# Substitutions in a nanobody modelled against an acyl carrier protein

The target is an acyl carrier protein from the Bacteroidota/Chlorobiota group.

Target sequence: MEDKFIDALKEALEMEDQEINFDDNFRDYDTWDSLSRLSLIAVLDSEFDVQIEDAKFAKLITVRDLYNAVVPTE

Starting nanobody, numbered sequentially along the chain: QVQLQESGGGLVQAGGSLRLSCAASGSDISESLTTWYRQAPGKQREWVATMESPGNKDYASSVEGRFTLSRDNAKNTVYLQMNSLKPEDTAVYYCNLFRGAGMYWGQGTQVTVSS

Structure prediction before any mutation:
Amino acid sequence: MEDKFIDALKEALEMEDQEINFDDNFRDYDTWDSLSRLSLIAVLDSEFDVQIEDAKFAKLITVRDLYNAVVPTE
Amino acid sequence: QVQLQESGGGLVQAGGSLRLSCAASGSDISESLTTWYRQAPGKQREWVATMESPGNKDYASSVEGRFTLSRDNAKNTVYLQMNSLKPEDTAVYYCNLFRGAGMYWGQGTQVTVSS
Repeated sequence: MEDKFIDALKEALEMEDQEINFDDNFRDYDTWDSLSRLSLIAVLDSEFDVQIEDAKFAKLITVRDLYNAVVPTE
Repeated sequence: QVQLQESGGGLVQAGGSLRLSCAASGSDISESLTTWYRQAPGKQREWVATMESPGNKDYASSVEGRFTLSRDNAKNTVYLQMNSLKPEDTAVYYCNLFRGAGMYWGQGTQVTVSS
């Protein structure tokens, strides 16, 4: 699950040649912009069937925060 | 072009108050989601508070009861009233505005709370 999530994030942010760490602030990535945000939302919807509301998305800081919002606790 | 300008930061004694402003141009804040973040040196950026387009407000637990969001649609400005300030509130405060696909940041305003 973590590997699938990391691969999806790399695809959405065009970071397939780079490492993503769970403690990174994903808004600090060089490729982060309005378009990559939309791509990420689309990838999360298509690959994980998850739709994150803008107000909830605003609270997410790290890659780990994003992962926890995508992966159900149970 | 959308522009955001934070202001109202400064040096204040613990227990004091400041009011931060996030003035927007080029986009209507009444139809936007506005979020305040803060970042202290050497620490991770932290979510502080969010005002949704309908006027719903939400606060981080560390500031709830002390910080209050408001907005003035005629001035296209969101305010963060910070009361009972503590040294741990010291940070650069950033305003972020979302509308549709658009995402915009201000330059930040420094808040320093001395004991």

All structures and binding outcomes here are computed predictions, and none has been measured.

Trial 1. The substitution E52N changes a CDR2 glutamate of the binder that packs against A55, on a target helix. The calculation disfavors it, and the starting design remains the current lead. The model cannot place the variant with confidence. Asparagine is shorter and uncharged, so lost reach or lost charge could be responsible.

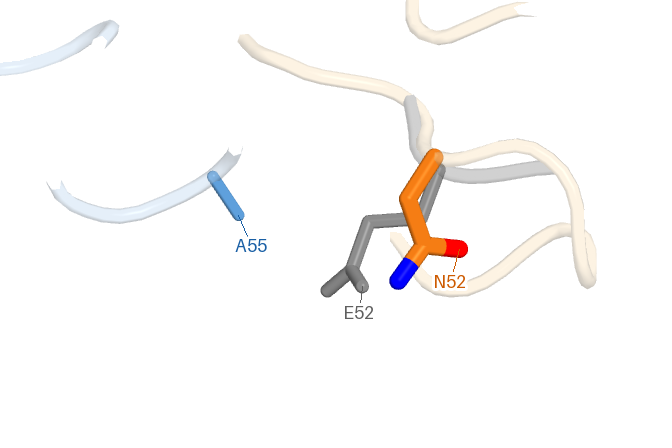
E52N near target A55, overlaid on the earlier design's pose, with the old side chain gray, the new one orange and the target's residues blue. These views use one predicted model apiece and draw its polar contacts as dashes; the description keeps to bonds found in a majority of the models.

Trial 2. L33F and E52S are made together. In the binder's CDR1, L33 rests against target D54 and A55, sharing the latter with E52. The pair is predicted to be deleterious and is dropped. No reliable pose emerges. A ring may crowd this stretch of helix, or serine may fall short of it, but the two effects cannot be separated.

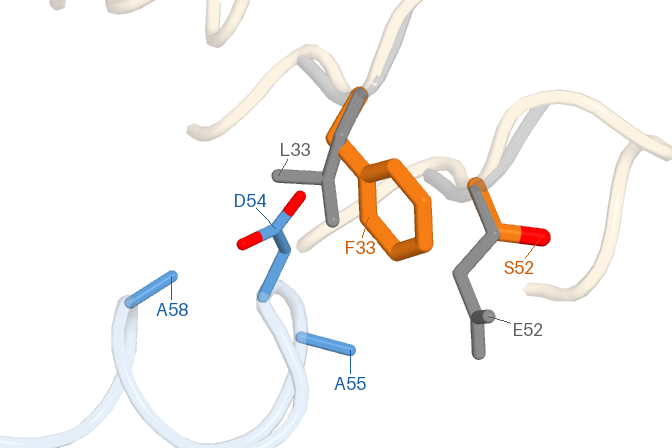
L33F and E52S overlaid on the earlier pose, with target D54, A55 and A58.

Trial 3. L33E replaces the same leucine, while T50N changes a CDR2 threonine that only grazes target A58. This variant is less likely to bind, by the model, and is set aside. Its position on the target is uncertain. A carboxylate next to target D54 could be repelled, although T50N may also contribute.

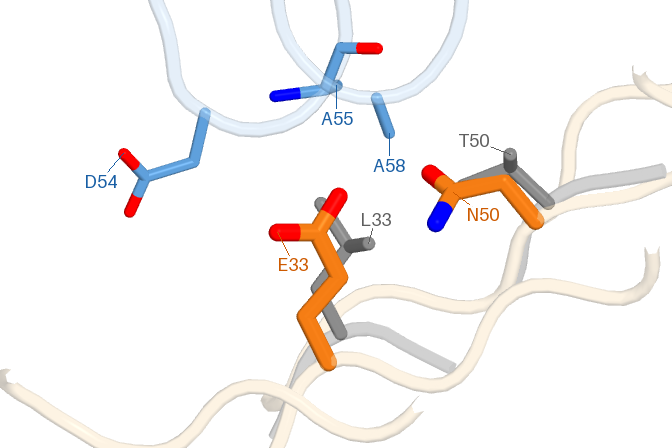
L33E and T50N beside target D54, A55 and A58.

Trial 4. M103N alters a CDR3 methionine that packs on target W32 and D33 and makes a backbone hydrogen bond to S34. The change is predicted to be neutral, so the lead keeps methionine. Asparagine merely brushes W32 and S34, while binder F98 picks up packing on target D54. Either that gain compensates, or the methionine was contributing little.

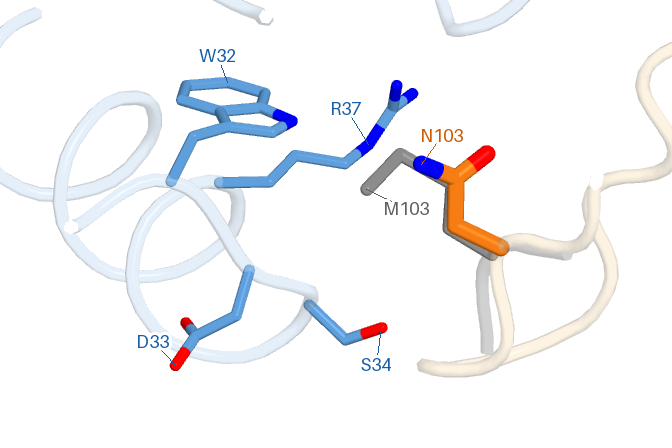
M103N with target W32, D33, S34 and R37.

Trial 5. E52Y puts an aromatic ring in place of the binder glutamate that lies against target A55. It is disfavored by the calculation and is not kept. There is no dependable pose to inspect. Since both a shorter and a bulkier neutral residue fare worse, glutamate's charge or particular shape may matter, perhaps because target K59 is nearby.

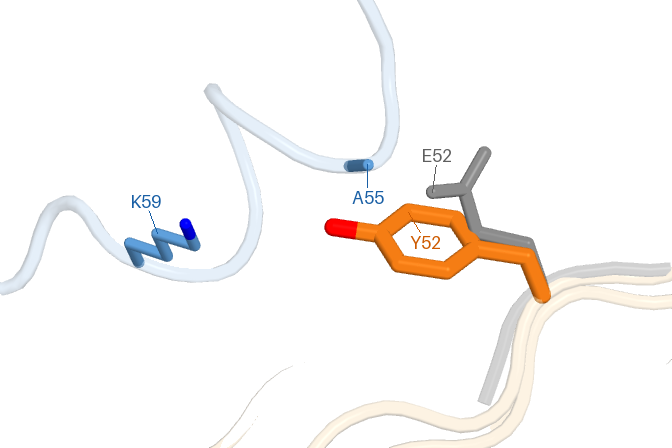
E52Y overlaid on the earlier pose, with target A55 and K59.

Trial 6. A101Y enlarges a CDR3 alanine that packs on target L38 and makes a backbone hydrogen bond to S34. The substitution is predicted to be beneficial, and this variant becomes the current lead. Tyrosine keeps the hydrogen bond but shows no steady packing on L38. Elsewhere, binder F98 gains packing on target D54, M103 loses its backbone bond to S34, and W105 loses its packing on target R27. This mixed exchange suggests that CDR3 settles differently, but it does not clearly explain the gain.

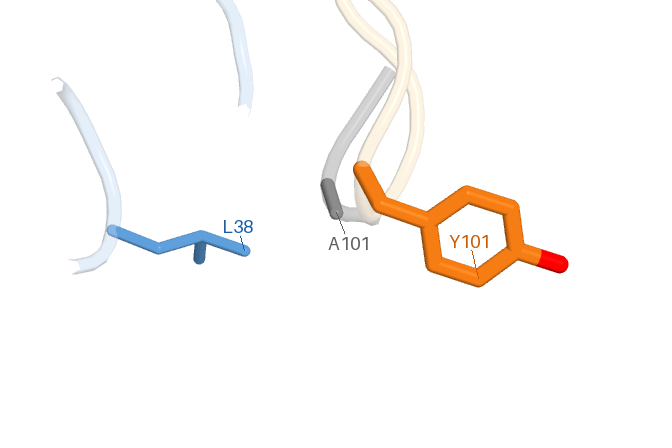
A101Y beside target L38.

Trial 7. L33V shortens the binder leucine that lies on target D54 and A55. The calculation strongly disfavors it, and leucine stays. The variant has no trustworthy pose. Because this substitution is made alone, it shows that being hydrophobic is not enough here. Valine branches close to the backbone and probably cannot reach the helix as leucine does.

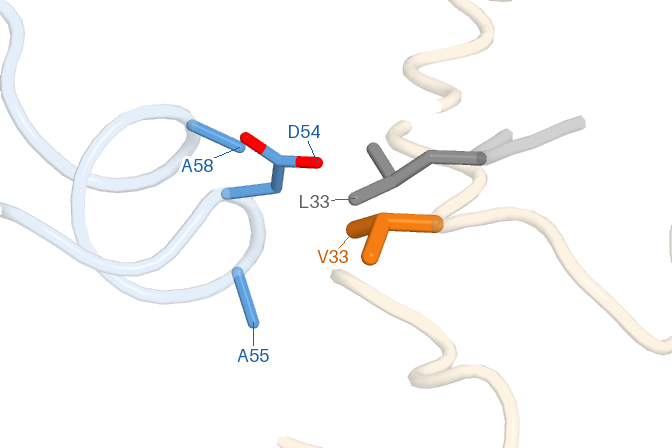
L33V with target D54, A55 and A58.

Trial 8. T35K is combined with Y101F. Binder T35, in CDR1, packed on target A58 at the start but only skims it in the current lead, and Y101 has its backbone bond to target S34. By the model, this variant is much less likely to bind, and neither change is kept. No convincing complex forms. Removing the tyrosine hydroxyl need not break a backbone bond, which makes the long, charged lysine a plausible suspect, though neither change is tested alone.

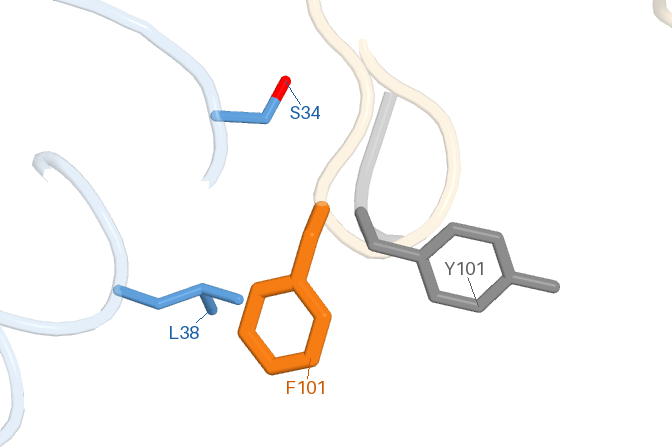
Y101F overlaid on the earlier pose, with target S34 and L38.

Trial 9. L33V is paired with T35D, changing the binder's contact with target D54 and A55 and its light touch on A58. The combination is predicted to be strongly deleterious and is discarded. The model again settles on no clear pose. L33V already causes a large drop by itself, so we learn only that aspartate at 35 does not rescue it.

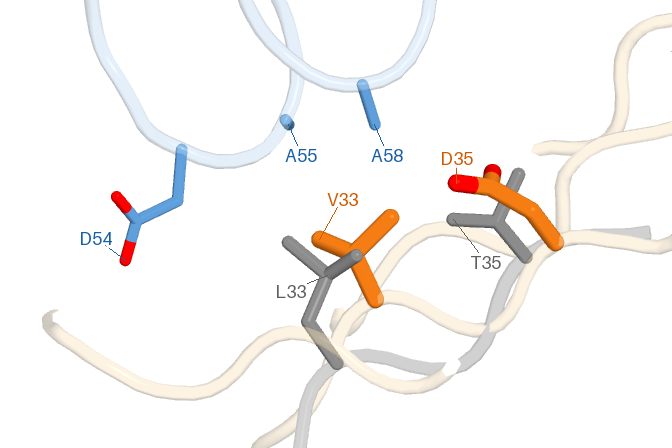
L33V and T35D facing target D54, A55 and A58.

Trial 10. L33Y and T50F introduce rings where the binder's leucine meets target D54 and A55 and its threonine just reaches A58. The pair is strongly disfavored by the calculation, leaving the lead unchanged. The binding arrangement is unresolved. Small alanines let a partner approach a helix closely, and the added bulk may prevent that, though either ring could be at fault.

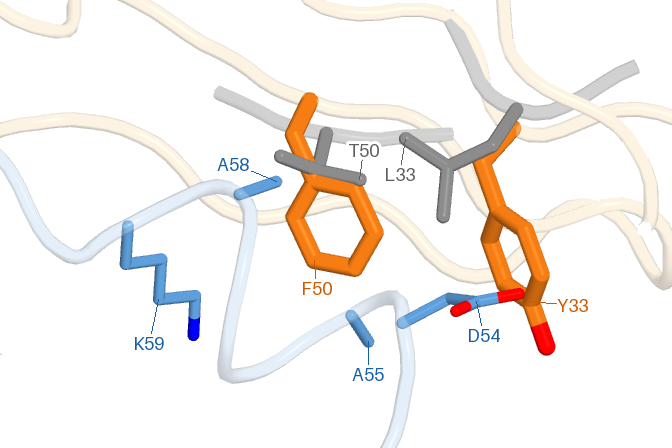
L33Y and T50F with target D54, A55, A58 and K59.

Trial 11. L33T puts a small polar residue in place of the binder leucine on target D54 and A55. The model makes this variant much less likely to bind, and it is dropped. It cannot be docked with confidence. Threonine has roughly valine's shape, so their similar outcomes support the inference that this position needs leucine's length and shape.

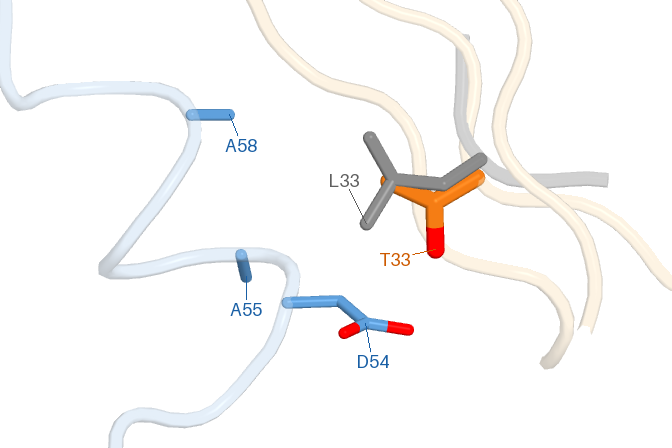
L33T beside target D54, A55 and A58.

Trial 12. F98W enlarges a CDR3 phenylalanine that packs against target R37 and D54. It is predicted to be deleterious, so the current lead retains phenylalanine. No well-defined pose is found. The larger ring may be hard to accommodate in this version of CDR3, but there are no contacts to confirm that.

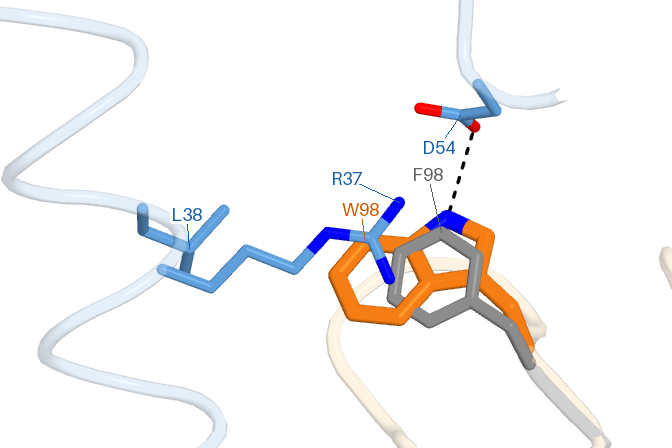
F98W with target R37, L38 and D54.

Trial 13. T35M lengthens the binder threonine that lightly touches target A58. The calculation strongly disfavors the substitution, and it is not carried forward. The pose is again uncertain. Methionine is uncharged, so a lack of room is a reasonable inference, and that would also fit the result with lysine in trial 8.

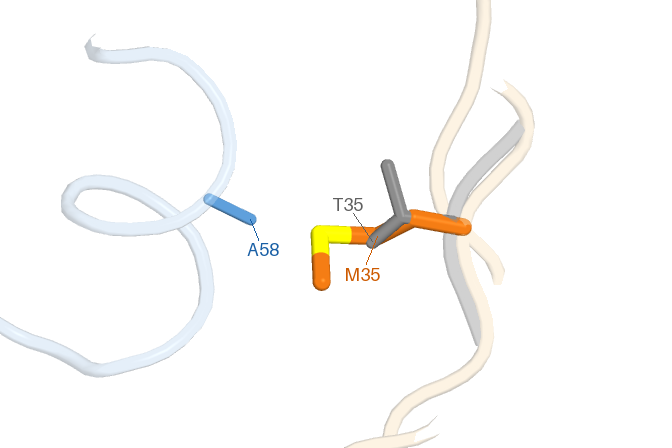
T35M overlaid on the earlier pose, with target A58.

Trial 14. D58E extends the binder's CDR2 aspartate, which forms a salt bridge with target K59. The predicted effect is neutral, and the lead keeps aspartate. Glutamate preserves the bridge, while binder M103 loses some packing on target S34. Lysine is long and flexible, so it can probably meet a carboxylate at either distance.

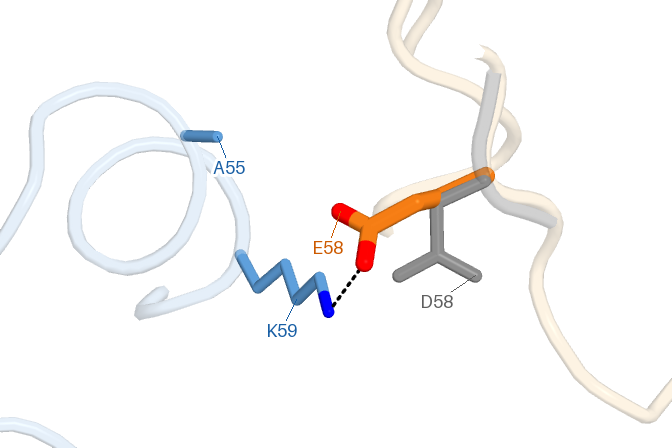
D58E with target A55 and K59.

Trial 15. M103E gives a negative charge to the CDR3 position where methionine now packs on target W32, D33, S34 and R37. This substitution is favored by the calculation and joins A101Y in the current lead. Glutamate forms salt bridges with target R27 and R37, a hydrogen bond to W32 and a backbone hydrogen bond to S34. Binder W105 also regains its packing on R27. Although the target is acidic overall, these arginines make a locally positive site. Asparagine brought no gain here in trial 4, which suggests that charge and reach matter more than polarity alone.

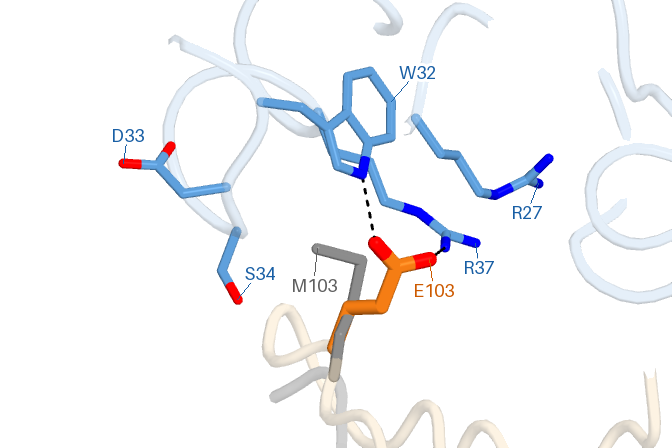
M103E among target R27, W32, D33, S34 and R37.

Trial 16. I29V trims a CDR1 isoleucine that has no persistent contact with the target. The variant is about as likely to bind as the current lead, by the model, and is not adopted. Valine makes no steady contact either. A conservative change away from the interface presumably leaves the binding surface much as it was.

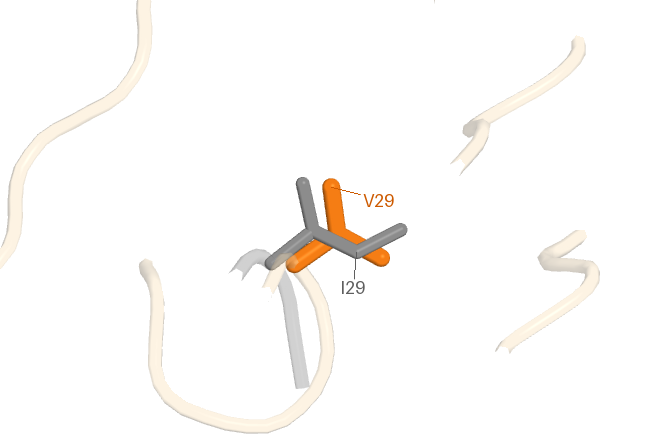
I29V, with no target residue close enough to be drawn.

Trial 17. F98W is combined with its CDR3 neighbor R99D. Binder F98 packs on target R37 and D54, whereas R99 makes no lasting target contact. Together they are predicted to be beneficial, and both enter the current lead. Tryptophan keeps the old packing, extends it to target L38 and hydrogen bonds to D54, as its ring NH allows. Binder Y101 gives up a contact with L38 that it had in the preceding lead, and D99 has no steady contact. F98W alone was disfavored in trial 12, so context appears to matter. E103 may help seat the loop, or R99D may alter its shape or electrostatics, but neither substitution in this pair can be credited alone.

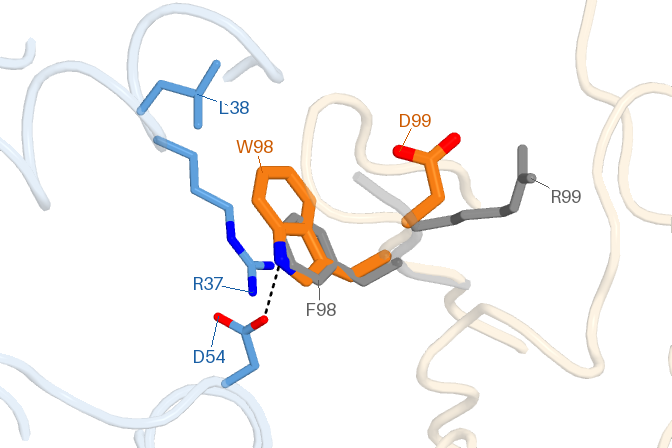
F98W and R99D with target R37, L38 and D54.

Trial 18. L33P places proline where the binder's leucine packs on target D54 and A55. The calculation strongly disfavors it, so leucine is retained. Proline hardly reaches D54 and loses A55. Binder T35 gains packing on target A58, while framework Q44 loses a hydrogen bond to target N25. As with valine and threonine, a short side chain seems unable to cover the helix, and proline may also distort CDR1.

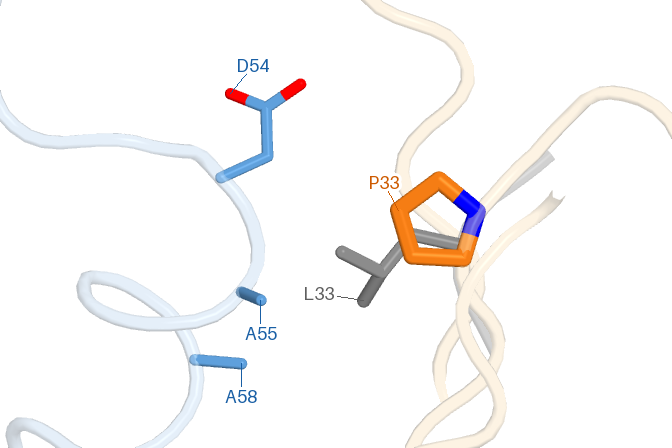
L33P beside target D54, A55 and A58.

Trial 19. T35V and D58E change the binder threonine that skims target A58 and the aspartate that pairs with target K59. The combination is predicted to be neutral and is not adopted. Valine packs on A58, and glutamate maintains the salt bridge. Since D58E was also neutral alone, position 35 appears to tolerate a residue of threonine's size without needing its hydroxyl.

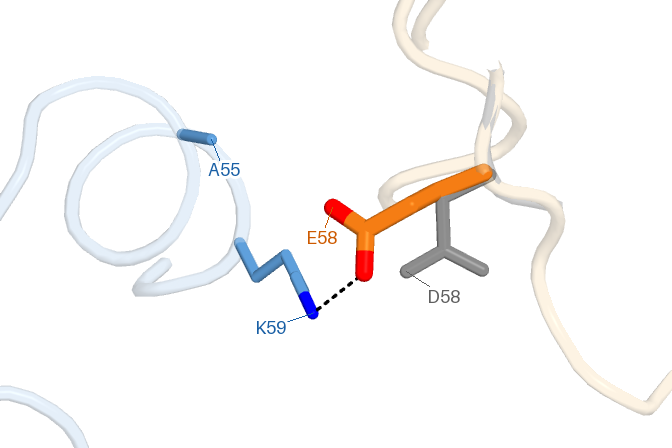
D58E shown with target A55 and K59.

The best design is the lead from trial 17, carrying F98W, R99D, A101Y and M103E. It is predicted to be far more likely to bind than the starting nanobody, although confidence in its modelled interface is only moderate.

Final sequence: QVQLQESGGGLVQAGGSLRLSCAASGSDISESLTTWYRQAPGKQREWVATMESPGNKDYASSVEGRFTLSRDNAKNTVYLQMNSLKPEDTAVYYCNLWDGYGEYWGQGTQVTVSS

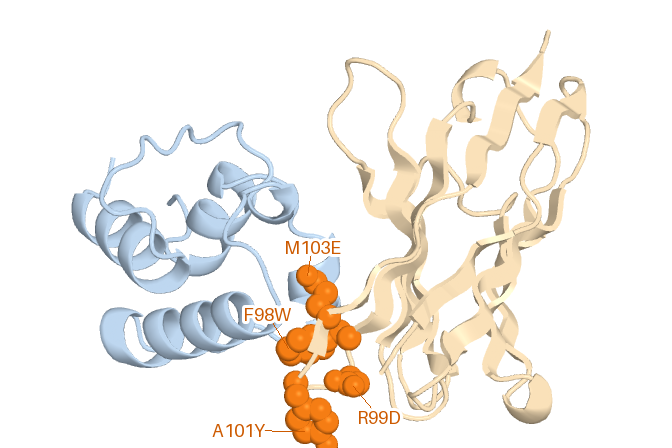
The whole final complex, with the target pale blue, the binder pale orange and side chains that differ from the start as orange spheres.

Against this target, the predictions favor a close fit along the helix bearing D54, A55, A58 and K59. On the binder, that means leucine at 33, glutamate at 52, a compact threonine or valine at 35, and either acidic residue at 58 to pair with target K59. They disfavor short residues at 33, a long one at 35, and asparagine or tyrosine at 52. Aromatic or acidic residues at 33 and replacements of T50 also fare poorly, though they were tried only in pairs.

The binder's framework supplies contacts that were never varied, so their importance is untested. Its Y37 hydrogen bonds to the backbone of target A58 and packs on A58 and I61, while Q44 meets the target's loop residues D23, N25, I61 and T62. Binder R45 pairs with target D28, W47 packs on K59, and W105 on R27.

The predicted gains all come from CDR3. The model favors glutamate at 103 to engage target R27 and R37, and tyrosine at 101, although that residue has no clear contact in the final model. It favors tryptophan at 98, against target R37, L38 and D54, only in the design that also carries D99 and E103. Overall, the predictions favor preserving the snug fit on the D54 to K59 helix while offering acidic side chains to the target's local positive charges.